A nanobody against a Paenibacillus phage tail assembly protein

The target, a phage tail assembly protein from an unclassified Paenibacillus (possibly one domain of it): MEEYKLSKPIEFDGKKIESLSLNLEGLSGTDIMLCEQEFRDRCRPGEIVELIEVNKLFLSILAARAAKVPFDVLGALSAKDFCRITVEVQAFLAP

The starting nanobody, numbered sequentially along the chain: QVQLQESGGGLVQAGDSLRLSCAASGRWELILSVGWFRQAPGKEREFVAASMALEFYADSVKGRFTISRNNAKNTVYLQMNSLKPEDTAVYYCVASHGTDWFPRPRNYDKFYWGQGTQVTVSS

Modelled complex:
């Protein structure tokens, strides 16, 4: 389990969040497919996304699932933390 | 599939406490979050509490309600203290494998819902 300490702690629903526990190794292929479905639900019908595995929206959904936090927590992160976390998720998916 | 069954509802007086339980069965390993919604007569369903890595509460119940889980028994609890007549509602146990559940679900048809248990708080 990878614990990521935020460079800028955030407050979400009255709770101070100082770190996220990204359990990427615990995800199954079914978890990935569920994240893709959640991503597609946010896209326009028929929208083509050629490289989902580098798409920030998809990566943030996967990060939320791995950390077991609401998706909106990812949107509340500083840009630096958001980008660092989504890069970590992208690296996990890379061949 | 996941099935949810609530228990513990009933009629109580204002100021009383009540504990709801939710027993879960089926494919639990894919469930990301569990929680409670409620629906008062003539109103839409509203969020009450959710448990993921953290616990989240509607403003109207913060400090009075506590969500907890026993993962060994696949059971979710809602401890409701200092009950008010305004808490009168059918309480639904819910579970989701999606990430967009709090503060407002994007897609309710992805949720597993229990049958509901009635809580009535008289003055």
């Amino acid at each position: 389990m990878e614990e990521y300490k935020l460079s800028k702690p955030i407050e979400f629903d009255g709770k101070k969040i100082e770190s996220l526990s990204l359990n990427l190794e615990g995800l199954s292929g079914t978890d990935i497919m569920l994240c893709e479905q959640e991503f597609r639900d946010r896209c326009r019908p028929g929208e083509i996304v050629e490289l989902i595995e580098v798409n920030k929206l998809f990566l943030s959904i996967l990060a939320a699932r791995a950390a077991k936090v609401p998706f909106d927590v990812l949107g509340a992160l500083s840009a630096k933390d958001f980008c660092r976390i989504t890069v970590e998720v992208q690296a996990f998916l890379a061949p | 599939q996941v099935q949810l069954q609530e228990s513990g509802g009933g009629l109580v007086q204002a100021g009383d406490s009540l504990r709801l339980s939710c027993a879960a069965s089926g494919r639990w390993e894919l469930i990301l979050s569990v929680g409670w919604f409620r629906q008062a007569p003539g109103k839409e369903r509203e969020f009450v509490a959710a448990s993921m890595a953290l616990e989240f509460y509607a403003d109207s119940v913060k400090g009075r309600f506590t969500i907890s889980r026993n993962n060994a028994k696949n059971t979710v609890y809602l401890q409701m203290n200092s009950l008010k007549p305004e808490d009168t509602a059918v309480y639904y146990c819910v579970a989701s494998h999606g990430t967009d559940w709090f503060p407002r679900p994007r897609n309710y048809d992805k949720f597993y819902w229990g049958q509901g248990t009635q809580v009535t708080v008289s003055s």

All structures and binding effects described here were computed, and none was measured.

1. The first mutant changed the binder's glutamate 55 to tyrosine, phenylalanine 56 to isoleucine and histidine 97 to asparagine. In CDR2, the Glu55 backbone had hydrogen-bonded to target Lys15, and Phe56 had rested on target Phe12, Asp13 and Pro70. His97 in CDR3 had touched target Leu34, its backbone bonding to Arg65. With these substitutions, predicted binding weakened. The bond to Lys15 and the packing on Phe12 and Leu34 were lost, so the cost may have been shared among them.

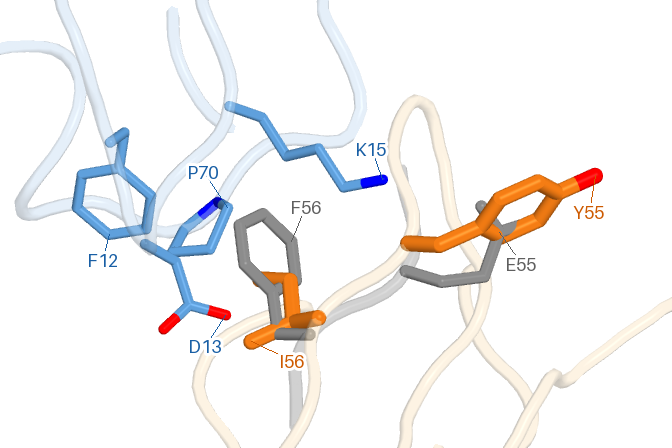
Phenylalanine 56 to isoleucine and glutamate 55 to tyrosine near target Phe12, Asp13, Lys15 and Pro70, with old side chains gray, new ones orange and target residues blue. Each close-up shows one of several predicted models, with close polar atoms joined by dashes; the description keeps to bonds found in a majority of the models.

2. Next came leucine 30 to threonine and leucine 32 to isoleucine in CDR1, with threonine 99 to proline in CDR3. The leucines had lain against target Thr30, Arg65 and Lys68. Thr99 had nestled among target Glu38, Ala64, Arg65 and Phe71, hydrogen-bonding to Glu38 and the Phe71 backbone. Introduced together, these gave a severely compromised predicted affinity, and the binder could not be placed reliably. Proline lacks both a hydroxyl and a backbone NH, making it the likeliest culprit, though it was not tested alone.

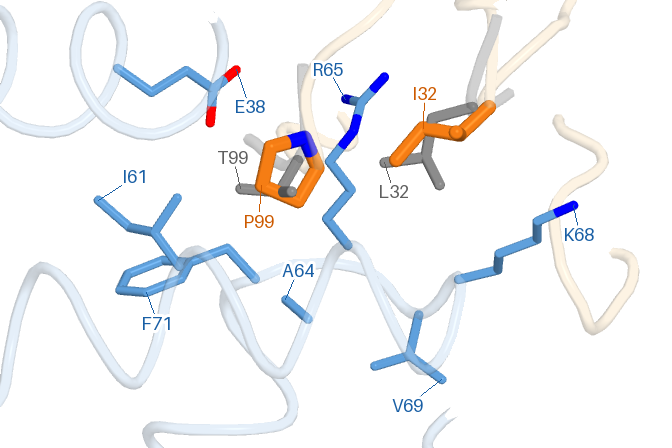
Threonine 99 to proline and leucine 32 to isoleucine, with target residues including Glu38, Arg65, Lys68 and Phe71.

3. Arginine 106 to proline replaced a CDR3 side chain that had leaned on target Arg42, positive charge beside positive charge. The substitution was predicted to be roughly affinity-neutral, and the starting design stayed. Pro106 made no lasting contact with the target. Perhaps the lost packing and the relieved repulsion cancelled.

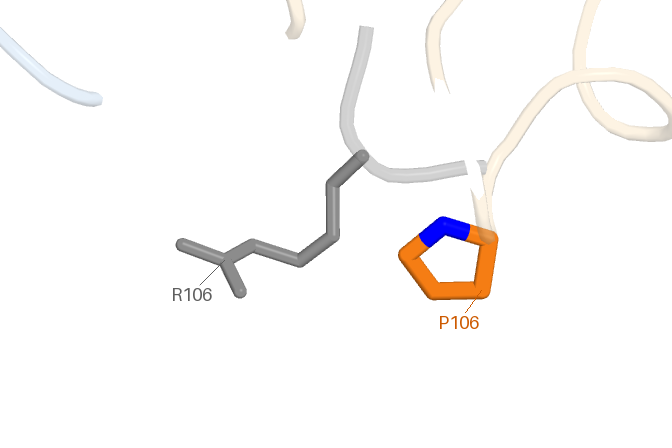
Arginine 106 to proline, with the old binder laid onto the new pose and no target residue close enough to draw.

4. This mutant paired leucine 32 to glutamine with glutamate 55 to tyrosine. Leu32 had lain against target Arg65 and Lys68, and the Glu55 backbone had bonded to target Lys15. With the pair, modelled binding weakened, and the binder's position became uncertain. The long aliphatic stems of arginine and lysine may suit leucine better than a polar amide, but Tyr55 had also appeared in the first mutant and could be responsible.

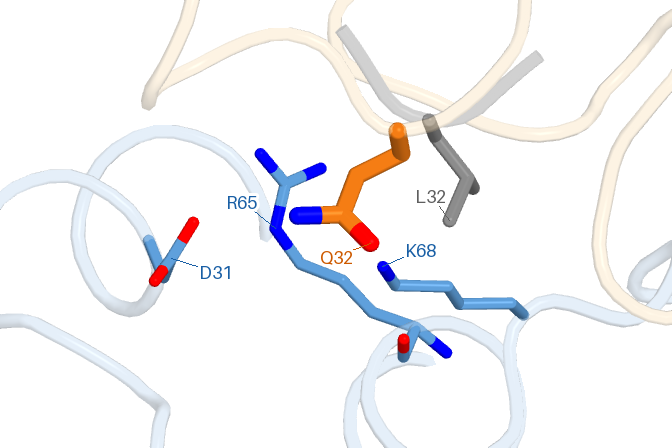
Leucine 32 to glutamine, with target Asp31, Arg65 and Lys68.

5. Histidine 97 to aspartate altered the CDR3 residue that touched target Leu34 and bonded through its backbone to Arg65. On its own, it gave an improved predicted affinity, and the mutant became the best design so far. Asp97 kept both contacts, while binder Trp101 gained packing on target Phe12. A negative charge near Arg65 plausibly helped, although no salt bridge appeared.

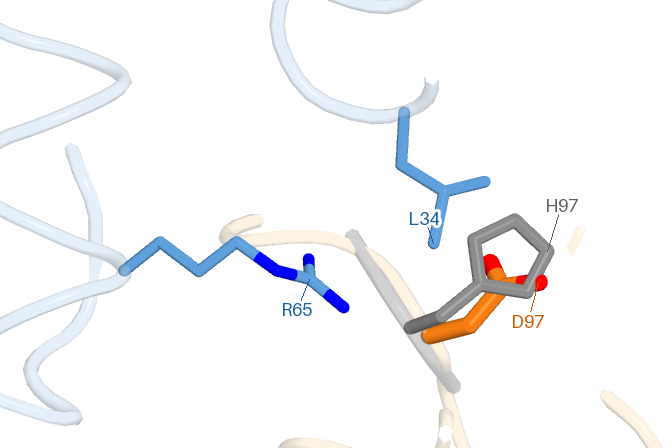
Histidine 97 to aspartate, with target Leu34 and Arg65.

6. On the Asp97 background, tryptophan 101 to tyrosine changed a CDR3 ring lying on target Phe12 and Pro70. The substitution was predicted to reduce affinity and was set aside. Yet Tyr101 kept that packing and added a hydrogen bond to target Asp13, and binder Arg104 formed a salt bridge with target Asp72. The contacts did not explain the decline.

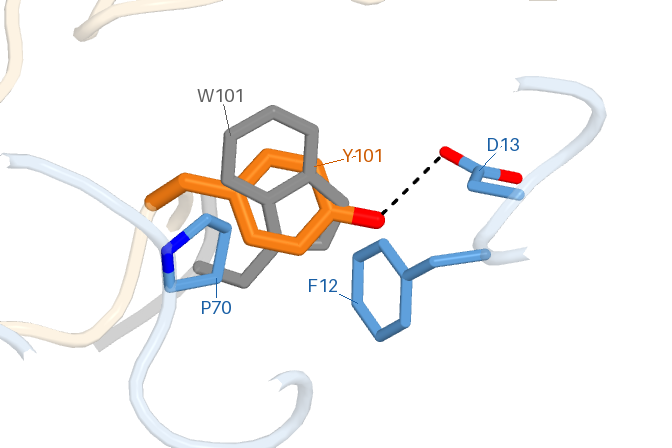
Tryptophan 101 to tyrosine, with target Phe12, Asp13 and Pro70.

7. Aspartate 100 to threonine removed the CDR3 carboxylate that had formed a salt bridge with target Arg42. With this substitution, predicted binding held about steady, and the best design so far was retained. Thr100 only grazed target Pro70, but binder Arg106 paired with target Asp72, and binder Tyr108 reached target Asp41 and Arg42. These new contacts may have made up for the bridge.

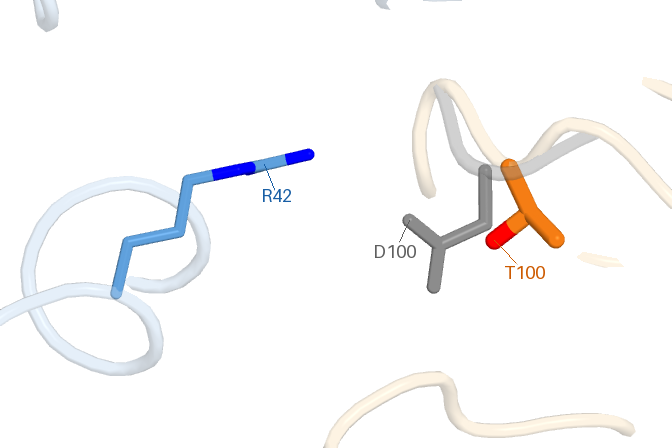
Aspartate 100 to threonine, with target Arg42.

8. Phenylalanine 56 to isoleucine was combined with arginine 106 to isoleucine. In the best design so far, Phe56 covered target Phe12, Asp13 and Lys15, and Arg106 leaned on target Arg42. Together, the substitutions compromised the computed affinity. Ile56 held only Asp13, Ile106 hardly reached Arg42, and binder Leu32 left target Lys68. Since position 106 had tolerated proline, losing the broad ring at 56 was the more probable cause.

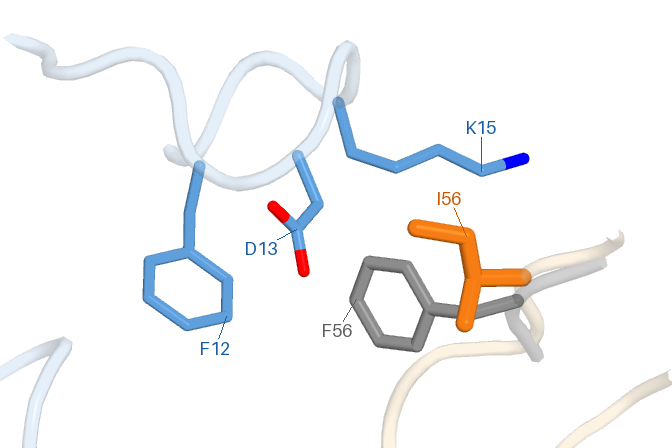
Phenylalanine 56 to isoleucine, with target Phe12, Asp13 and Lys15.

9. The next mutant carried leucine 54 to phenylalanine and glycine 98 to glutamate. Leu54 in CDR2 had sat on target Lys15 and Ile17, while Gly98 in CDR3 had brushed target Glu38 and Arg65. The pair was predicted to be affinity-reducing. Phe54 extended its packing to target Val69, but Glu98 pressed against Glu38 and approached target Asp41, which suggests charge repulsion. Binder Glu55 also lost its bond to Lys15, and Trp101 slipped off target Phe12.

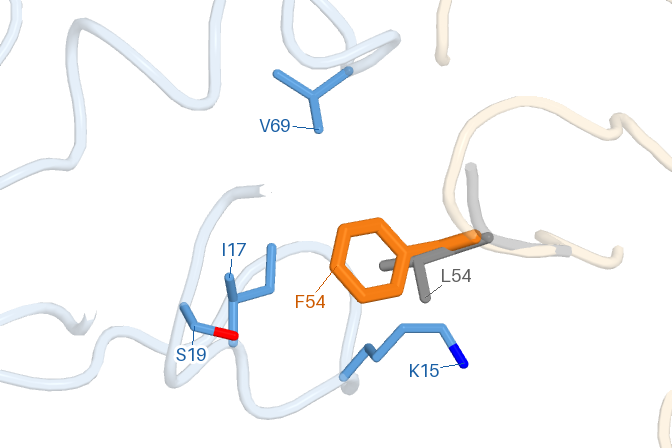
Leucine 54 to phenylalanine, with target Lys15, Ile17, Ser19 and Val69.

10. Arginine 104 to serine shortened a CDR3 side chain that had only skimmed target Asp13. With serine there, predicted binding weakened. Ser104 had no persistent contact, and so small a change at the interface hardly accounted for the result. Arginine may have offered a longer-range attraction to nearby acidic residues on the target.

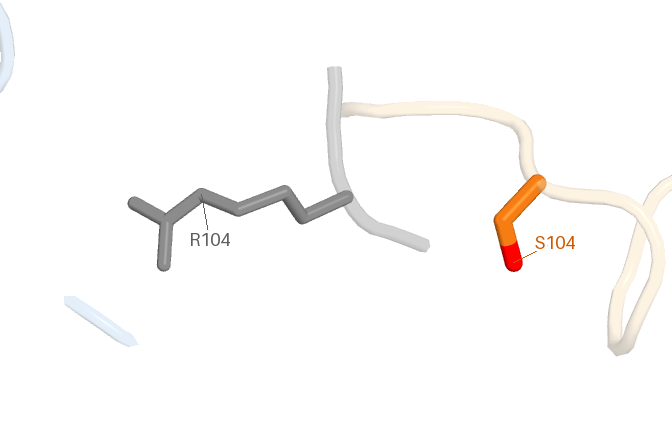
Arginine 104 to serine, with the old binder laid onto the new pose and no target residue near enough to show.

11. Glycine 98 to proline changed a residue in light contact with target Glu38 and Arg65. This single substitution sharply lowered the predicted affinity and left no dependable model of the complex. Position 98 lies between binder Asp97 and Thr99, both of which hydrogen-bond to the target through their backbones. Proline's constrained ring probably distorted that stretch.

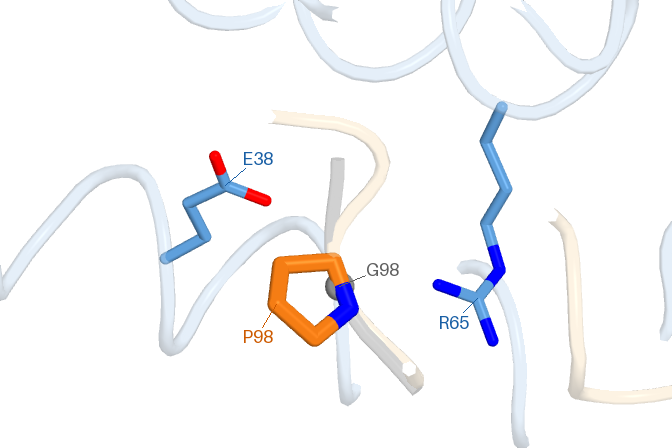
Glycine 98 to proline, with target Glu38 and Arg65.

12. Aspartate 100 to threonine returned, now with tryptophan 101 to alanine. Asp100 had paired with target Arg42, and Trp101 had covered target Phe12 and Pro70. The combination was computed to reduce affinity. Thr100 settled against target Phe71 and Ala101 lost touch with the target, while binder Pro103 moved onto Phe12 and Pro70. Because Thr100 alone had been about neutral, the missing aromatic ring was the likely cause.

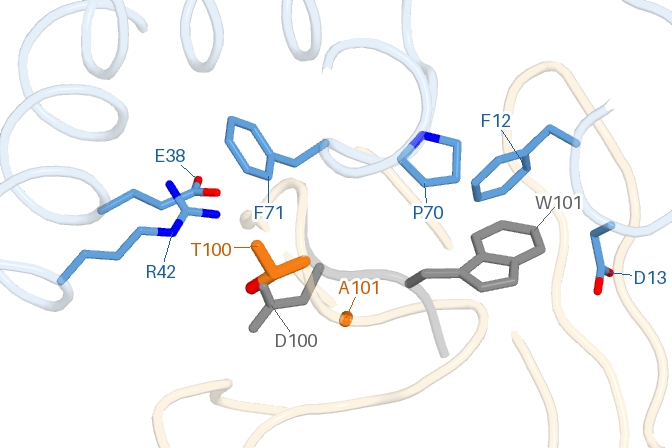
Aspartate 100 to threonine and tryptophan 101 to alanine, with target residues including Phe12, Arg42, Pro70 and Phe71.

13. Phenylalanine 56 to tyrosine and aspartate 100 to asparagine altered the ring on target Phe12, Asp13 and Lys15 and the partner of target Arg42. With both, modelled binding weakened. Tyr56 no longer touched Phe12, and Asn100 could not form the salt bridge. Binder Arg106 and Tyr108 found new contacts, much as in the seventh mutant, so the loss at Phe12 may have mattered more.

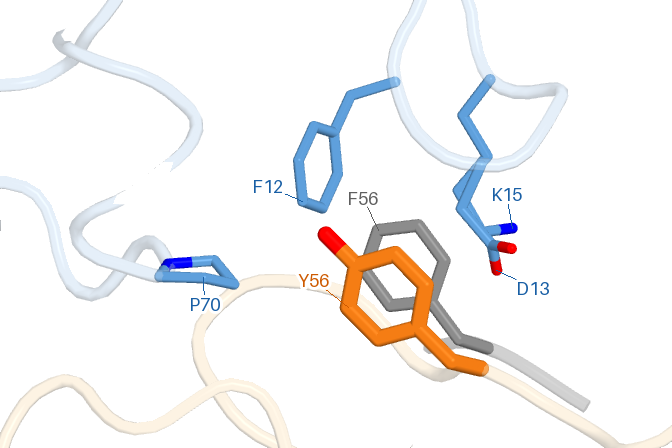
Phenylalanine 56 to tyrosine, with target Phe12, Asp13, Lys15 and Pro70.

14. This mutant combined alanine 53 to glutamate, leucine 54 to tyrosine and proline 105 to alanine. Ala53 in CDR2 had lain against target Lys68, bonding backbone to backbone, Leu54 had touched target Lys15 and Ile17, and Pro105 had stood clear. Predicted affinity was largely conserved, and the mutant was not carried forward. Glu53 kept the Lys68 contacts, as suits a main-chain interaction, and Ala105 stayed clear. Tyr54 traded Lys15 for target Val69 and a hydrogen bond to the target's Ser19 backbone, possibly an even exchange.

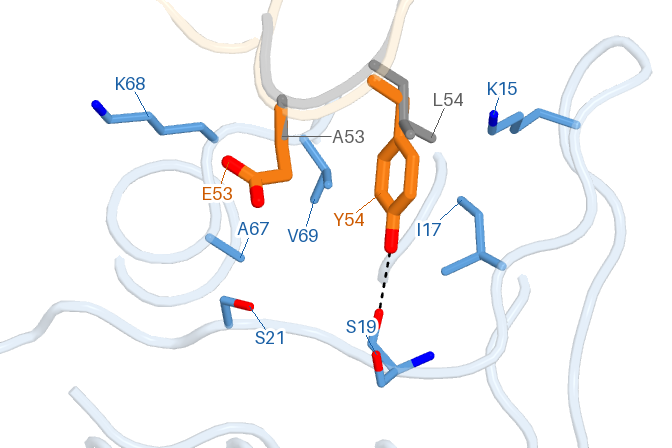
Alanine 53 to glutamate and leucine 54 to tyrosine, with target residues including Ile17, Ser19, Lys68 and Val69.

15. Threonine 99 to lysine came with arginine 106 to phenylalanine. Thr99 had been enclosed by target Glu38, Ala64, Arg65 and Phe71, and Arg106 had touched target Arg42. The pair was predicted to be strongly affinity-reducing, with no well-defined binding mode. Lysine might seem a match for Glu38, but it was probably too long for this site. A contribution from Phe106 could not be excluded.

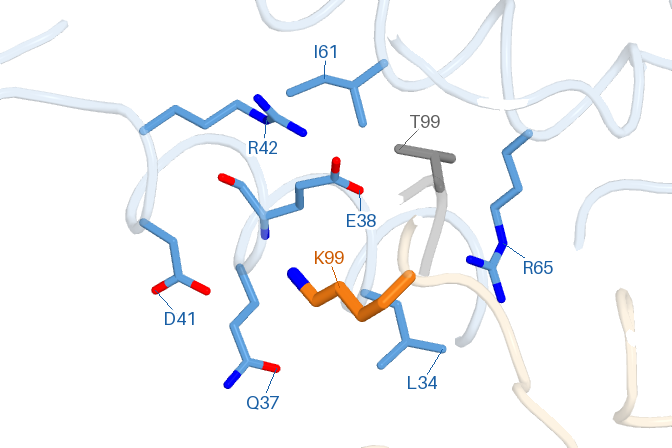
Threonine 99 to lysine, with target residues including Glu38, Asp41, Ile61 and Arg65.

16. Alanine 53 to arginine, aspartate 97 to isoleucine and threonine 99 to tyrosine changed residues whose backbones had bonded to target Lys68, Arg65, and Glu38 and Phe71, respectively. With these, predicted binding weakened greatly, and no trustworthy placement emerged. Tyrosine may have overfilled the site at 99, although a positive charge beside Lys68 and the loss of Asp97 were also plausible causes.

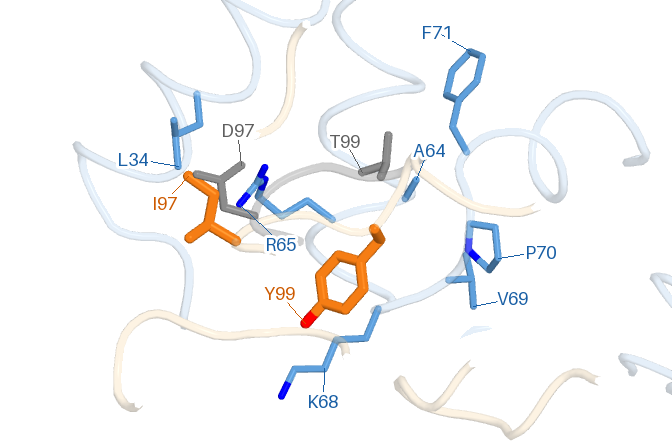
Threonine 99 to tyrosine and aspartate 97 to isoleucine, with target residues including Leu34, Ala64, Arg65 and Phe71.

17. The next mutant changed leucine 30 to phenylalanine, leucine 32 to aspartate and leucine 54 to methionine. Leu30 had touched target Thr30 and Leu34, Leu32 target Arg65 and Lys68, and Leu54 target Lys15 and Ile17. Together they severely compromised the computed affinity, leaving the binding geometry unresolved. The target's basic side chains may have needed nonpolar cover from position 32 more than a counter-charge, but the substitutions could not be separated.

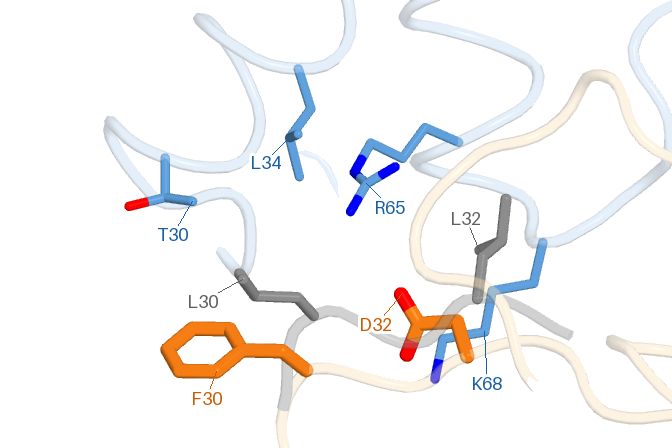
Leucine 30 to phenylalanine and leucine 32 to aspartate, with target Thr30, Leu34, Arg65 and Lys68.

18. Leucine 54 to tyrosine, glycine 98 to serine and tryptophan 101 to tyrosine were made together. Leu54 had sat on target Lys15 and Ile17, Gly98 beside target Glu38 and Arg65, and Trp101 on target Phe12 and Pro70. The set was predicted to enhance affinity and became the best design so far. Tyr54 lay on Ile17 and target Val69, Ser98 stayed in light contact, and Tyr101 kept its packing while hydrogen-bonding to target Asp13. Tyr101 alone had fared worse and Tyr54 had been part of a neutral mutant, so the gain may have come from Ser98 or from the combination.

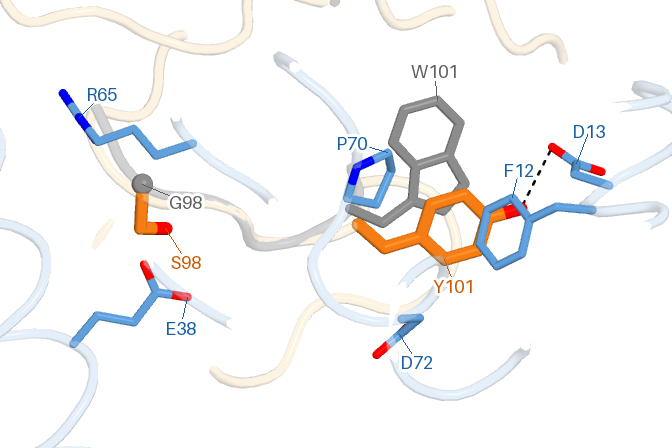
Tryptophan 101 to tyrosine and glycine 98 to serine, with target residues including Phe12, Asp13, Glu38, Arg65 and Pro70.

19. Onto that design went phenylalanine 56 to tryptophan and proline 103 to glycine. Phe56 had covered target Phe12, Asp13 and Lys15, whereas Pro103 had made no consistent contact. With the pair, predicted binding improved, and both were kept. Trp56 added packing on target Pro70 and a hydrogen bond to the Phe12 backbone. Binder Tyr54 bonded to the target's Ser19 backbone, while Arg106 lost a bond to target Asp41. The larger ring and its NH offer a natural explanation, though Gly103, still off the target, may have helped by loosening CDR3.

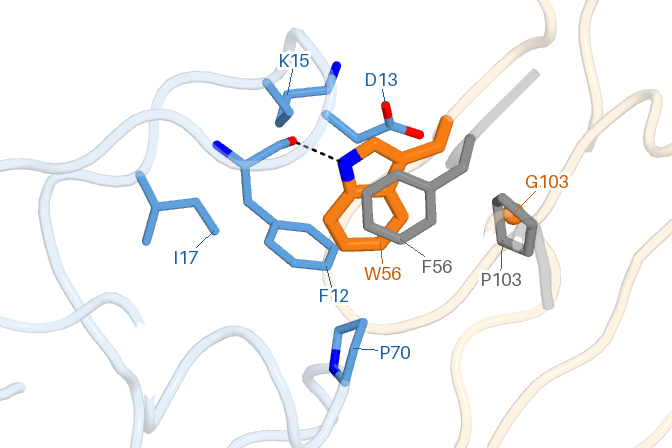
Phenylalanine 56 to tryptophan and proline 103 to glycine, with target Phe12, Asp13, Lys15, Ile17 and Pro70.

This last mutant was the best overall, with a confidently modelled interface and much stronger predicted binding than the start. It carried Tyr54, Trp56, Asp97, Ser98, Tyr101 and Gly103.

Its sequence: QVQLQESGGGLVQAGDSLRLSCAASGRWELILSVGWFRQAPGKEREFVAASMAYEWYADSVKGRFTISRNNAKNTVYLQMNSLKPEDTAVYYCVASDSTDYFGRPRNYDKFYWGQGTQVTVSS

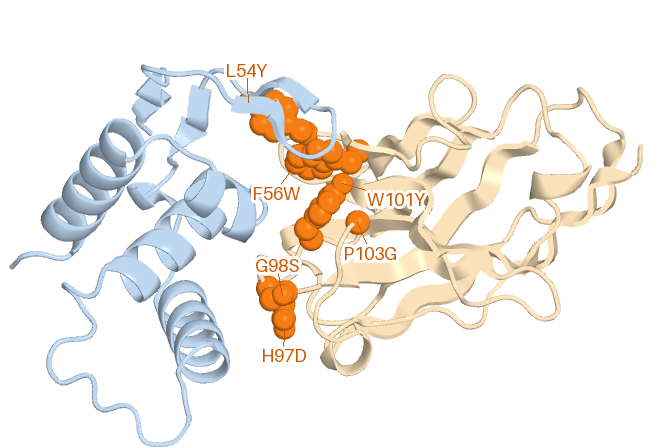
The final complex, with the target pale blue, the binder pale orange and the side chains that differ from the start as orange spheres.

Against the target's helices, the predictions favored a close-fitting CDR3. That meant aspartate at binder position 97 near target Arg65, a small residue at 98, and threonine at 99 among target Glu38, Ala64, Arg65 and Phe71. Every mutant that replaced Thr99 fared far worse, and every one that replaced the CDR1 leucines at 30 or 32 also declined, although each carried other substitutions.

Around target Phe12, Asp13 and Pro70, the predictions favored aromatic rings: tryptophan at binder position 56, and tryptophan or, in the right company, tyrosine at 101. Tyrosine at 54 suited target Ile17, Val69 and the Ser19 backbone, while binder residues 53 and 55 held target Lys68 and Lys15 through main-chain bonds. Among the binder's charged residues, Arg104 was worth keeping, whereas Asp100 and Arg106 could each be replaced at little predicted cost. The predictions argued against proline at 98 and, less directly, against glutamate at 98, proline or bulky residues at 99, polar residues at 32, and giving up the ring at 56 or 101.